Reading the interface between a minibinder and a cupin protein

A histidine on a loop of the target, ringed by binder side chains, is the landmark of this site. The target is a cupin domain-containing protein from Alphaproteobacteria, and its partner is a helical minibinder of 94 residues.

Target sequence: MTVAAKSEIQIDNDEVRVTEWRLPPGSATGHHTHGMDYVVVPMADGEMTIVAPDGTRSLAQLKTGRSYARKAGVQHDVRNESTAEIVFLEIELKA

Starting binder: NSEEEKRRIRRQYYINSLKEIIIYAKERKGGVFGDRKKDFEKLLKQVENDEVTDKEIKKELKKLYKKAKKRVKKEPTKANKYAAAYLNIILKMP

The binder's first helix runs past that histidine, target His31, while its fourth helix lies against target Thr33, Gly35 and Met36. All structures and outcomes here are computed predictions, not measurements. Each design modifies the running best, initially the starting binder.

Q: Binder Lys78, in the fourth helix, rests against target Ala95. What is the binding consequence of Lys78→Leu?

A: Reduced binding is predicted, and lysine stays. The variant cannot be placed reliably on the target, so its contacts offer no explanation.

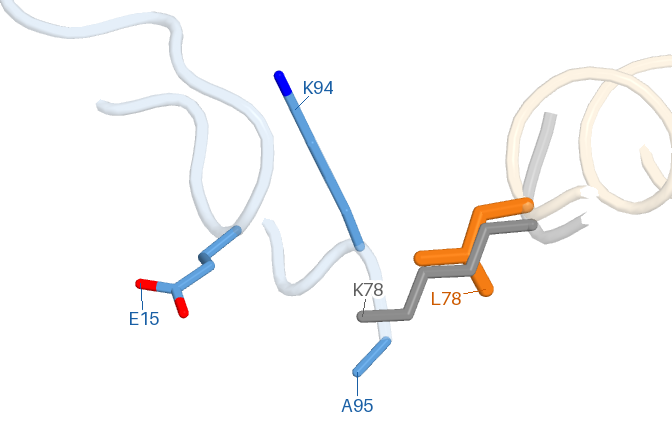
Lys78→Leu near target Glu15, Lys94 and Ala95, with the old side chain gray, the new one orange and target residues blue. Dashes in these pictures mark polar contacts in a single prediction; the text follows the consensus of the predictions, so the two can differ.

Q: Binder Ser17, in the first helix, only grazes target Thr33. Does Ser17→Asp make binding tighter or looser?

A: Much tighter, as modelled, and this becomes the running best. Aspartate nestles against Thr33 and hydrogen-bonds to its backbone and side chain. The carboxylate probably reaches donors that the shorter serine cannot.

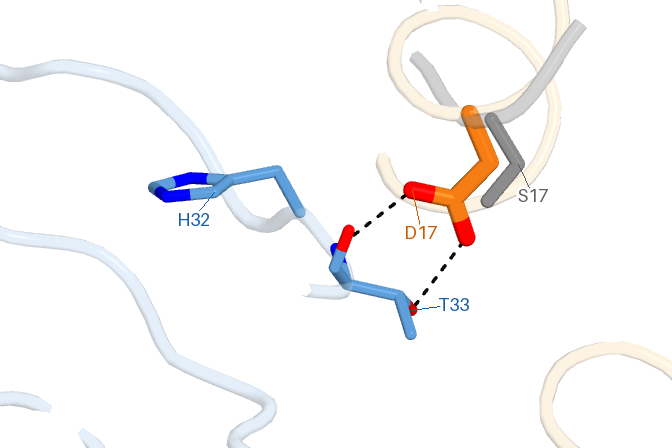
Ser17→Asp beside target His32 and Thr33.

Q: With binder Asp17 now bonded to target Thr33, what would you expect from Asp17→Thr?

A: Much weaker predicted binding, so aspartate stays. No dependable pose emerges, but threonine, like serine, offers a short-reaching hydroxyl that presumably cannot replace the carboxylate.

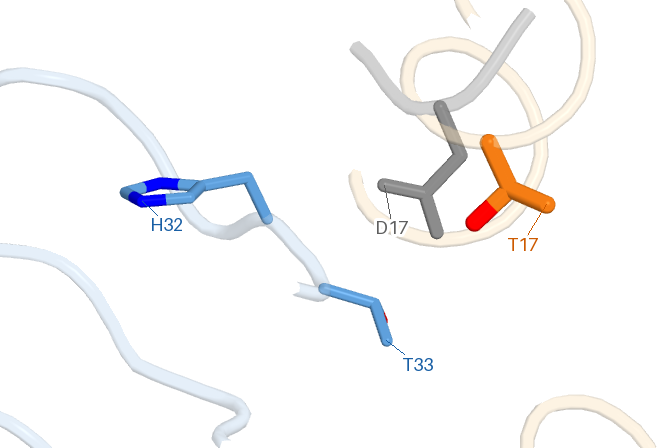
Asp17→Thr beside target His32 and Thr33.

Q: Binder Ile23, in the first helix, skims target Ile9 and Arg17. Binder loop residue Arg28 forms a salt bridge and backbone hydrogen bond with target Asp14, but sits near positive target Lys94. Is the effect of Ile23→Leu with Arg28→Gln positive, negative or null?

A: Positive for predicted affinity, and both carry forward. Leu23 settles against target Ile9, while Gln28 only brushes target Asn13, Asp14 and Lys94. Better packing, less repulsion or both may outweigh the lost salt bridge.

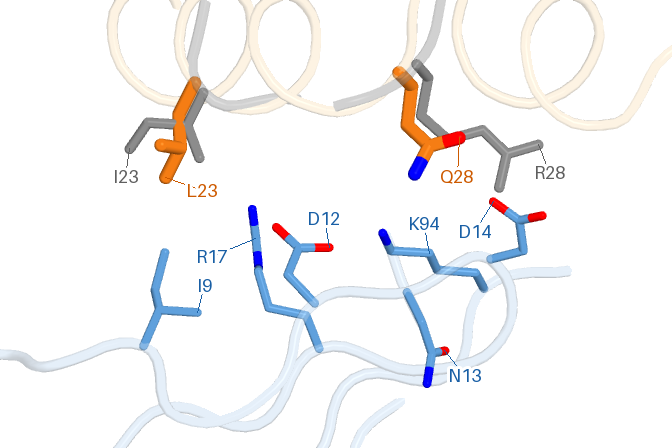
Ile23→Leu and Arg28→Gln among target Ile9, Asp14, Arg17 and Lys94.

Q: Binder Tyr13, in the first helix, lies against target His31, His32, Pro53 and Gln75, hydrogen-bonding to His31 and the target His76 backbone. Does the binder do better with Tyr13→Trp?

A: No, it is predicted to bind far worse. Tryptophan keeps the His31 bond but loses His32 and His76. Binder Gln12 and Asp17 also lose packing, despite gains elsewhere, suggesting that the larger ring unsettles its neighbors.

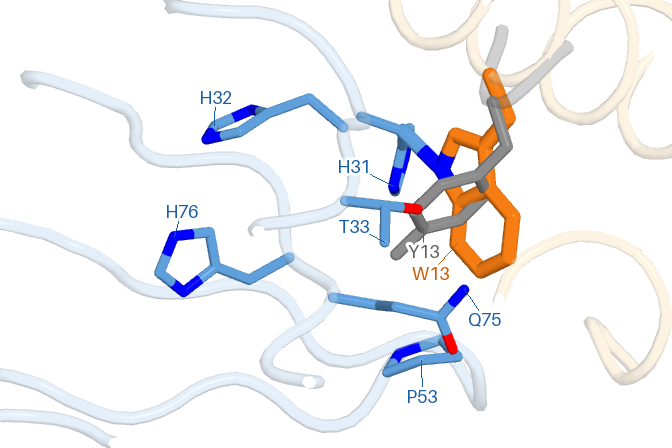
Tyr13→Trp among target His31, His32, Pro53 and His76.

Q: Binder Ile9, in the first helix, leans on target His31. Does Ile9→Lys retain, exceed or fall short of the running best's binding?

A: It falls far short in the prediction, with no reliable placement. A flexible, charged side chain may cover the histidine ring poorly.

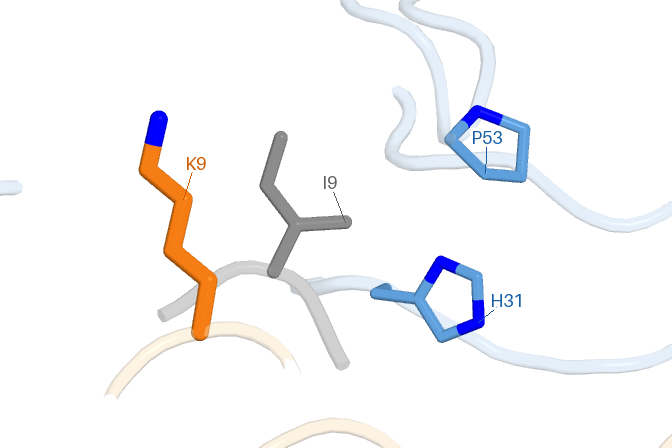
Ile9→Lys near target His31 and Pro53.

Q: Binder Tyr13 sits by target His31, while binder Tyr82, in the fourth helix, covers target Gly35 and Met36. What follows from Tyr13→Asn with Tyr82→Gln?

A: Greatly reduced predicted binding, and an uncertain pose. Removing both rings probably costs packing, though this pair cannot apportion the blame.

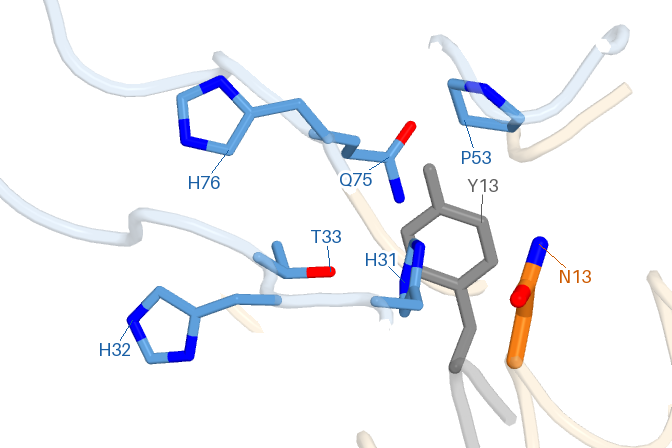
Tyr13→Asn among target His31, His32, Gln75 and His76.

Q: At those same target patches, Tyr13→Phe and Tyr82→Phe remove only the binder's hydroxyls. Is binding tighter or looser?

A: Looser, as computed, so both tyrosines remain. Phe13 preserves the packing but lacks the bonds to target His31 and His76, while Phe82 keeps target Gly35 and loses Met36. Either loss could matter.

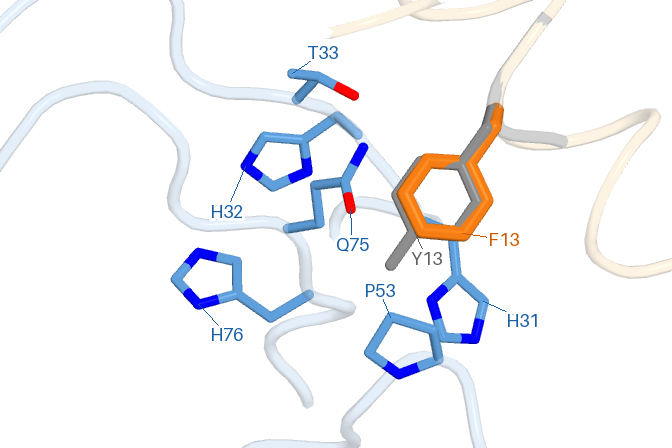
Tyr13→Phe among target His31, His32, Pro53 and His76.

Q: In the binder's fourth helix, Tyr82 meets target Gly35 and Met36, and Ile89 meets target Thr33 and Gly73. What should Tyr82→Ser with Ile89→Leu do to binding?

A: The pair is expected to weaken it. Leu89 keeps the same partners, but Ser82 merely skims target Ala95, and binder Asn16 slips off target His32. The missing ring is the likelier cause, though it is not tested alone.

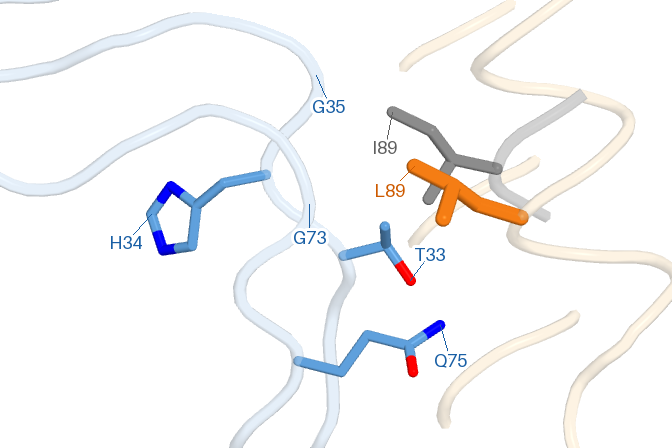
Ile89→Leu near target Thr33, Gly35 and Gly73.

Q: Binder Asn1, at the chain's tip, has no lasting target contact. Binder Glu27, in the first helix, presses against target Asp12, which is also negative. Is the effect of Asn1→Met with Glu27→Val positive, negative or null?

A: Positive for modelled affinity, giving a new running best. Met1 touches target Asp54, Val27 fits against target Asp12 and Asn13, and binder Leu23 reaches target Arg17. Charge relief and added packing may both contribute.

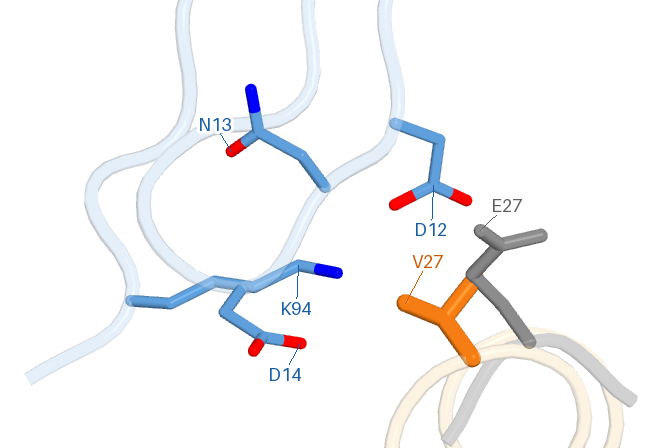
Glu27→Val beside target Asp12, Asn13 and Asp14.

Q: Binder Tyr13 still bridges target His31 and His76. Does Tyr13→Asn alone improve binding?

A: No, predicted binding is far worse, without a trustworthy pose. This substitution is damaging even with binder Tyr82 intact, perhaps because a small amide supplies neither tyrosine's reach nor much nonpolar surface.

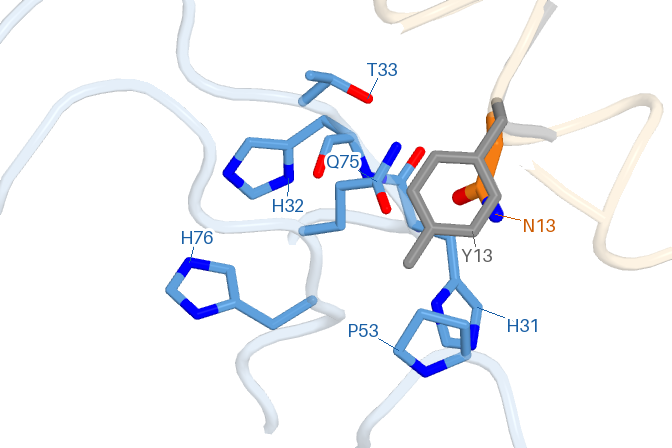
Tyr13→Asn laid onto the earlier design's pose, near target His31, His32 and His76.

Q: Tyr13→Arg puts a long, charged side chain among those same target histidines. Does it retain, exceed or fall short of the running best's binding?

A: It is predicted to fall short. Arginine touches target His31 and His32 but gives up Pro53, Gln75 and the hydrogen bonds. New contacts, binder Gln12 with target Gly30 and binder Met93 with target Gln75, apparently compensate too little.

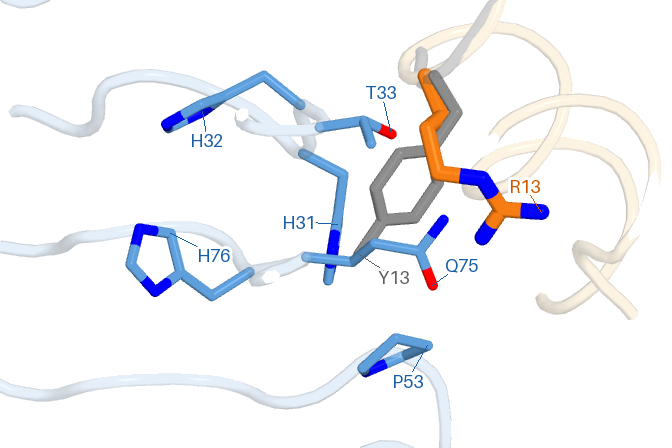
Tyr13→Arg among target His31, His32, Pro53 and Gln75.

Q: Binder Ile9 rests on target His31, and binder Gln28 now hydrogen-bonds to target Asp14. What is the consequence of Ile9→Gln with Gln28→Lys?

A: Sharply reduced binding is predicted, with no settled placement. Another polar replacement for binder Ile9 suggests that position needs nonpolar surface, but Lys28 might also repel target Lys94.

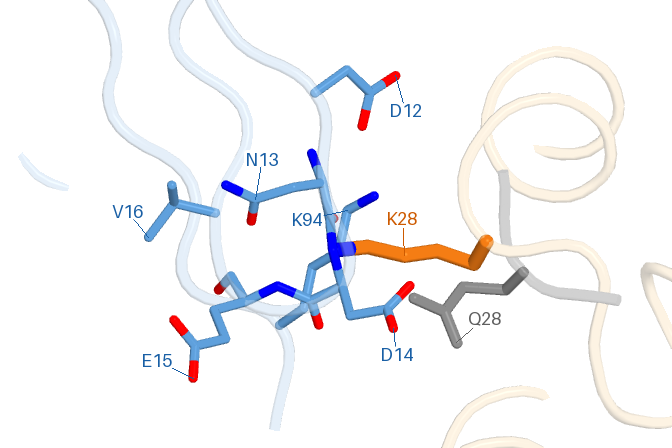
Gln28→Lys laid onto the earlier design's pose, near target Asp14 and Lys94.

Q: Binder Tyr13 bonds to target His31 and His76, and binder Gln28 to target Asp14. Is binding tighter or looser with Tyr13→Thr and Gln28→His?

A: Neither; it is modelled as about equal, and the running best stands. Like arginine, threonine keeps only the His31 and His32 packing, with the same gains at binder Gln12 and Met93. His28 touches and hydrogen-bonds to target Lys94, possibly offsetting the lost tyrosine.

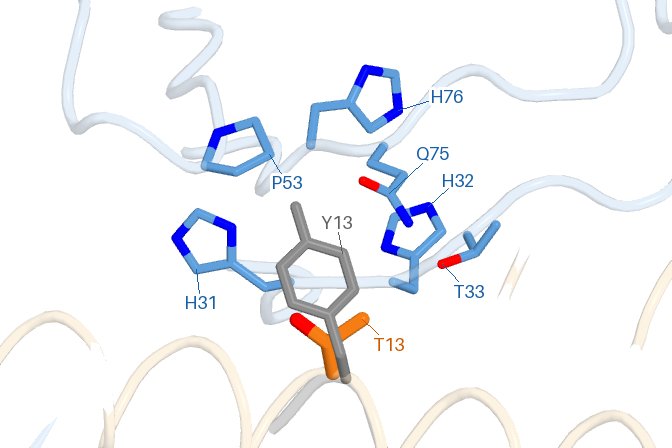
Tyr13→Thr among target His31, His32, Gln75 and His76.

Q: Binder Lys78 now hydrogen-bonds to the target Asp14 backbone besides touching target Ala95. What would you expect Lys78→Glu to do?

A: Probably nothing: predicted binding is about the same, and lysine stays. Glutamate scarcely reaches Ala95, so lysine's contacts seem dispensable, leaving the earlier leucine result unexplained.

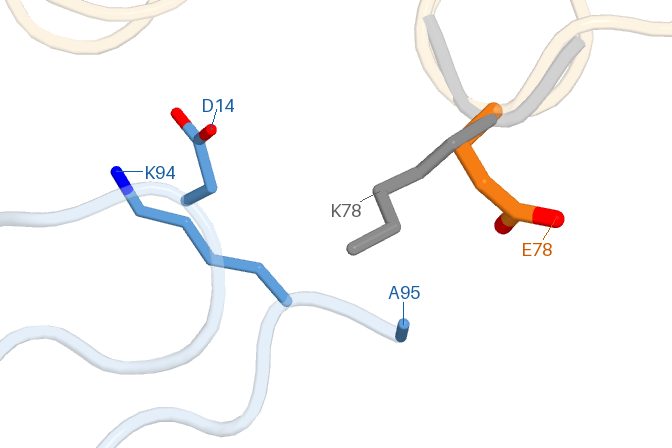
Lys78→Glu near target Asp14, Lys94 and Ala95.

Q: Binder Met1 touches target Asp54, and binder Tyr13 bonds to target His31 and His76. Does the binder do better with Met1→Tyr and Tyr13→Phe?

A: No, computed binding is about the same, and neither is kept. Phe13 retains the packing without the hydrogen bonds. Tyr1 spans target Asp54 and Gly55, and binder Lys78 engages target Lys94, so gains may balance losses.

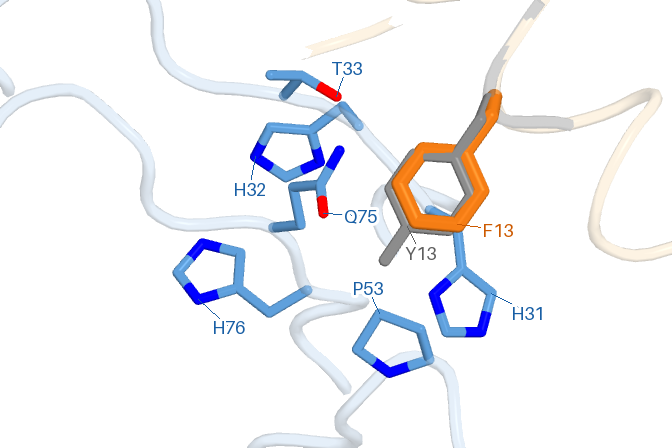
Tyr13→Phe among target His31, Pro53, Gln75 and His76.

The best design overall carries Asn1→Met, Ser17→Asp, Ile23→Leu, Glu27→Val and Arg28→Gln. It has a confidently modelled interface and is predicted to bind far better than the start.

Final binder: MSEEEKRRIRRQYYINDLKEIILYAKVQKGGVFGDRKKDFEKLLKQVENDEVTDKEIKKELKKLYKKAKKRVKKEPTKANKYAAAYLNIILKMP

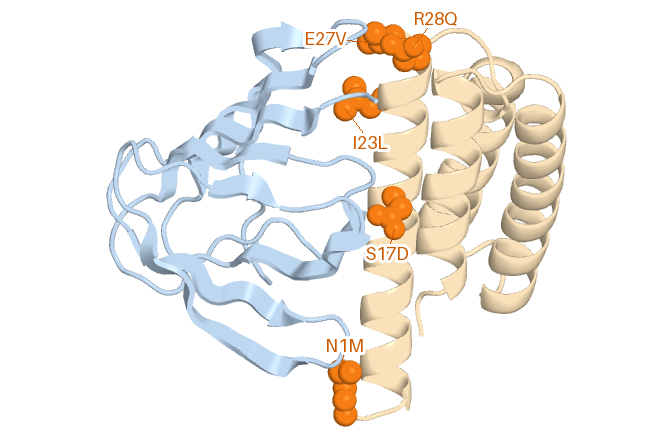
The whole final complex, with the target pale blue, the binder pale orange and side chains that differ from the start as orange spheres.

The predictions favor a first helix fitted closely to target His31, His32 and Thr33. The clearest gain is aspartate at binder position 17, bonding to Thr33 where serine and threonine do much worse. Binder position 9 favors nonpolar isoleucine against His31. Position 13 favors tyrosine, which combines ring packing with hydrogen bonds; phenylalanine and threonine break even there only in designs with another substitution. Binder Gln12, Asn16 and Tyr86 bond to the target backbone, and binder Glu20 pairs with target Arg17, though none is varied here.

Around this center, the favored binders keep Tyr82 over target Gly35 and Met36, and Ile89 against target Thr33 and Gly73. Paired substitutions also support nonpolar side chains at binder positions 1, 23 and 27, and a neutral polar one at 28. The predictions argue against lysine at binder position 9, against asparagine, arginine or tryptophan at 13, against leucine at 78 and, more tentatively, against like charges beside target Asp12 and Lys94.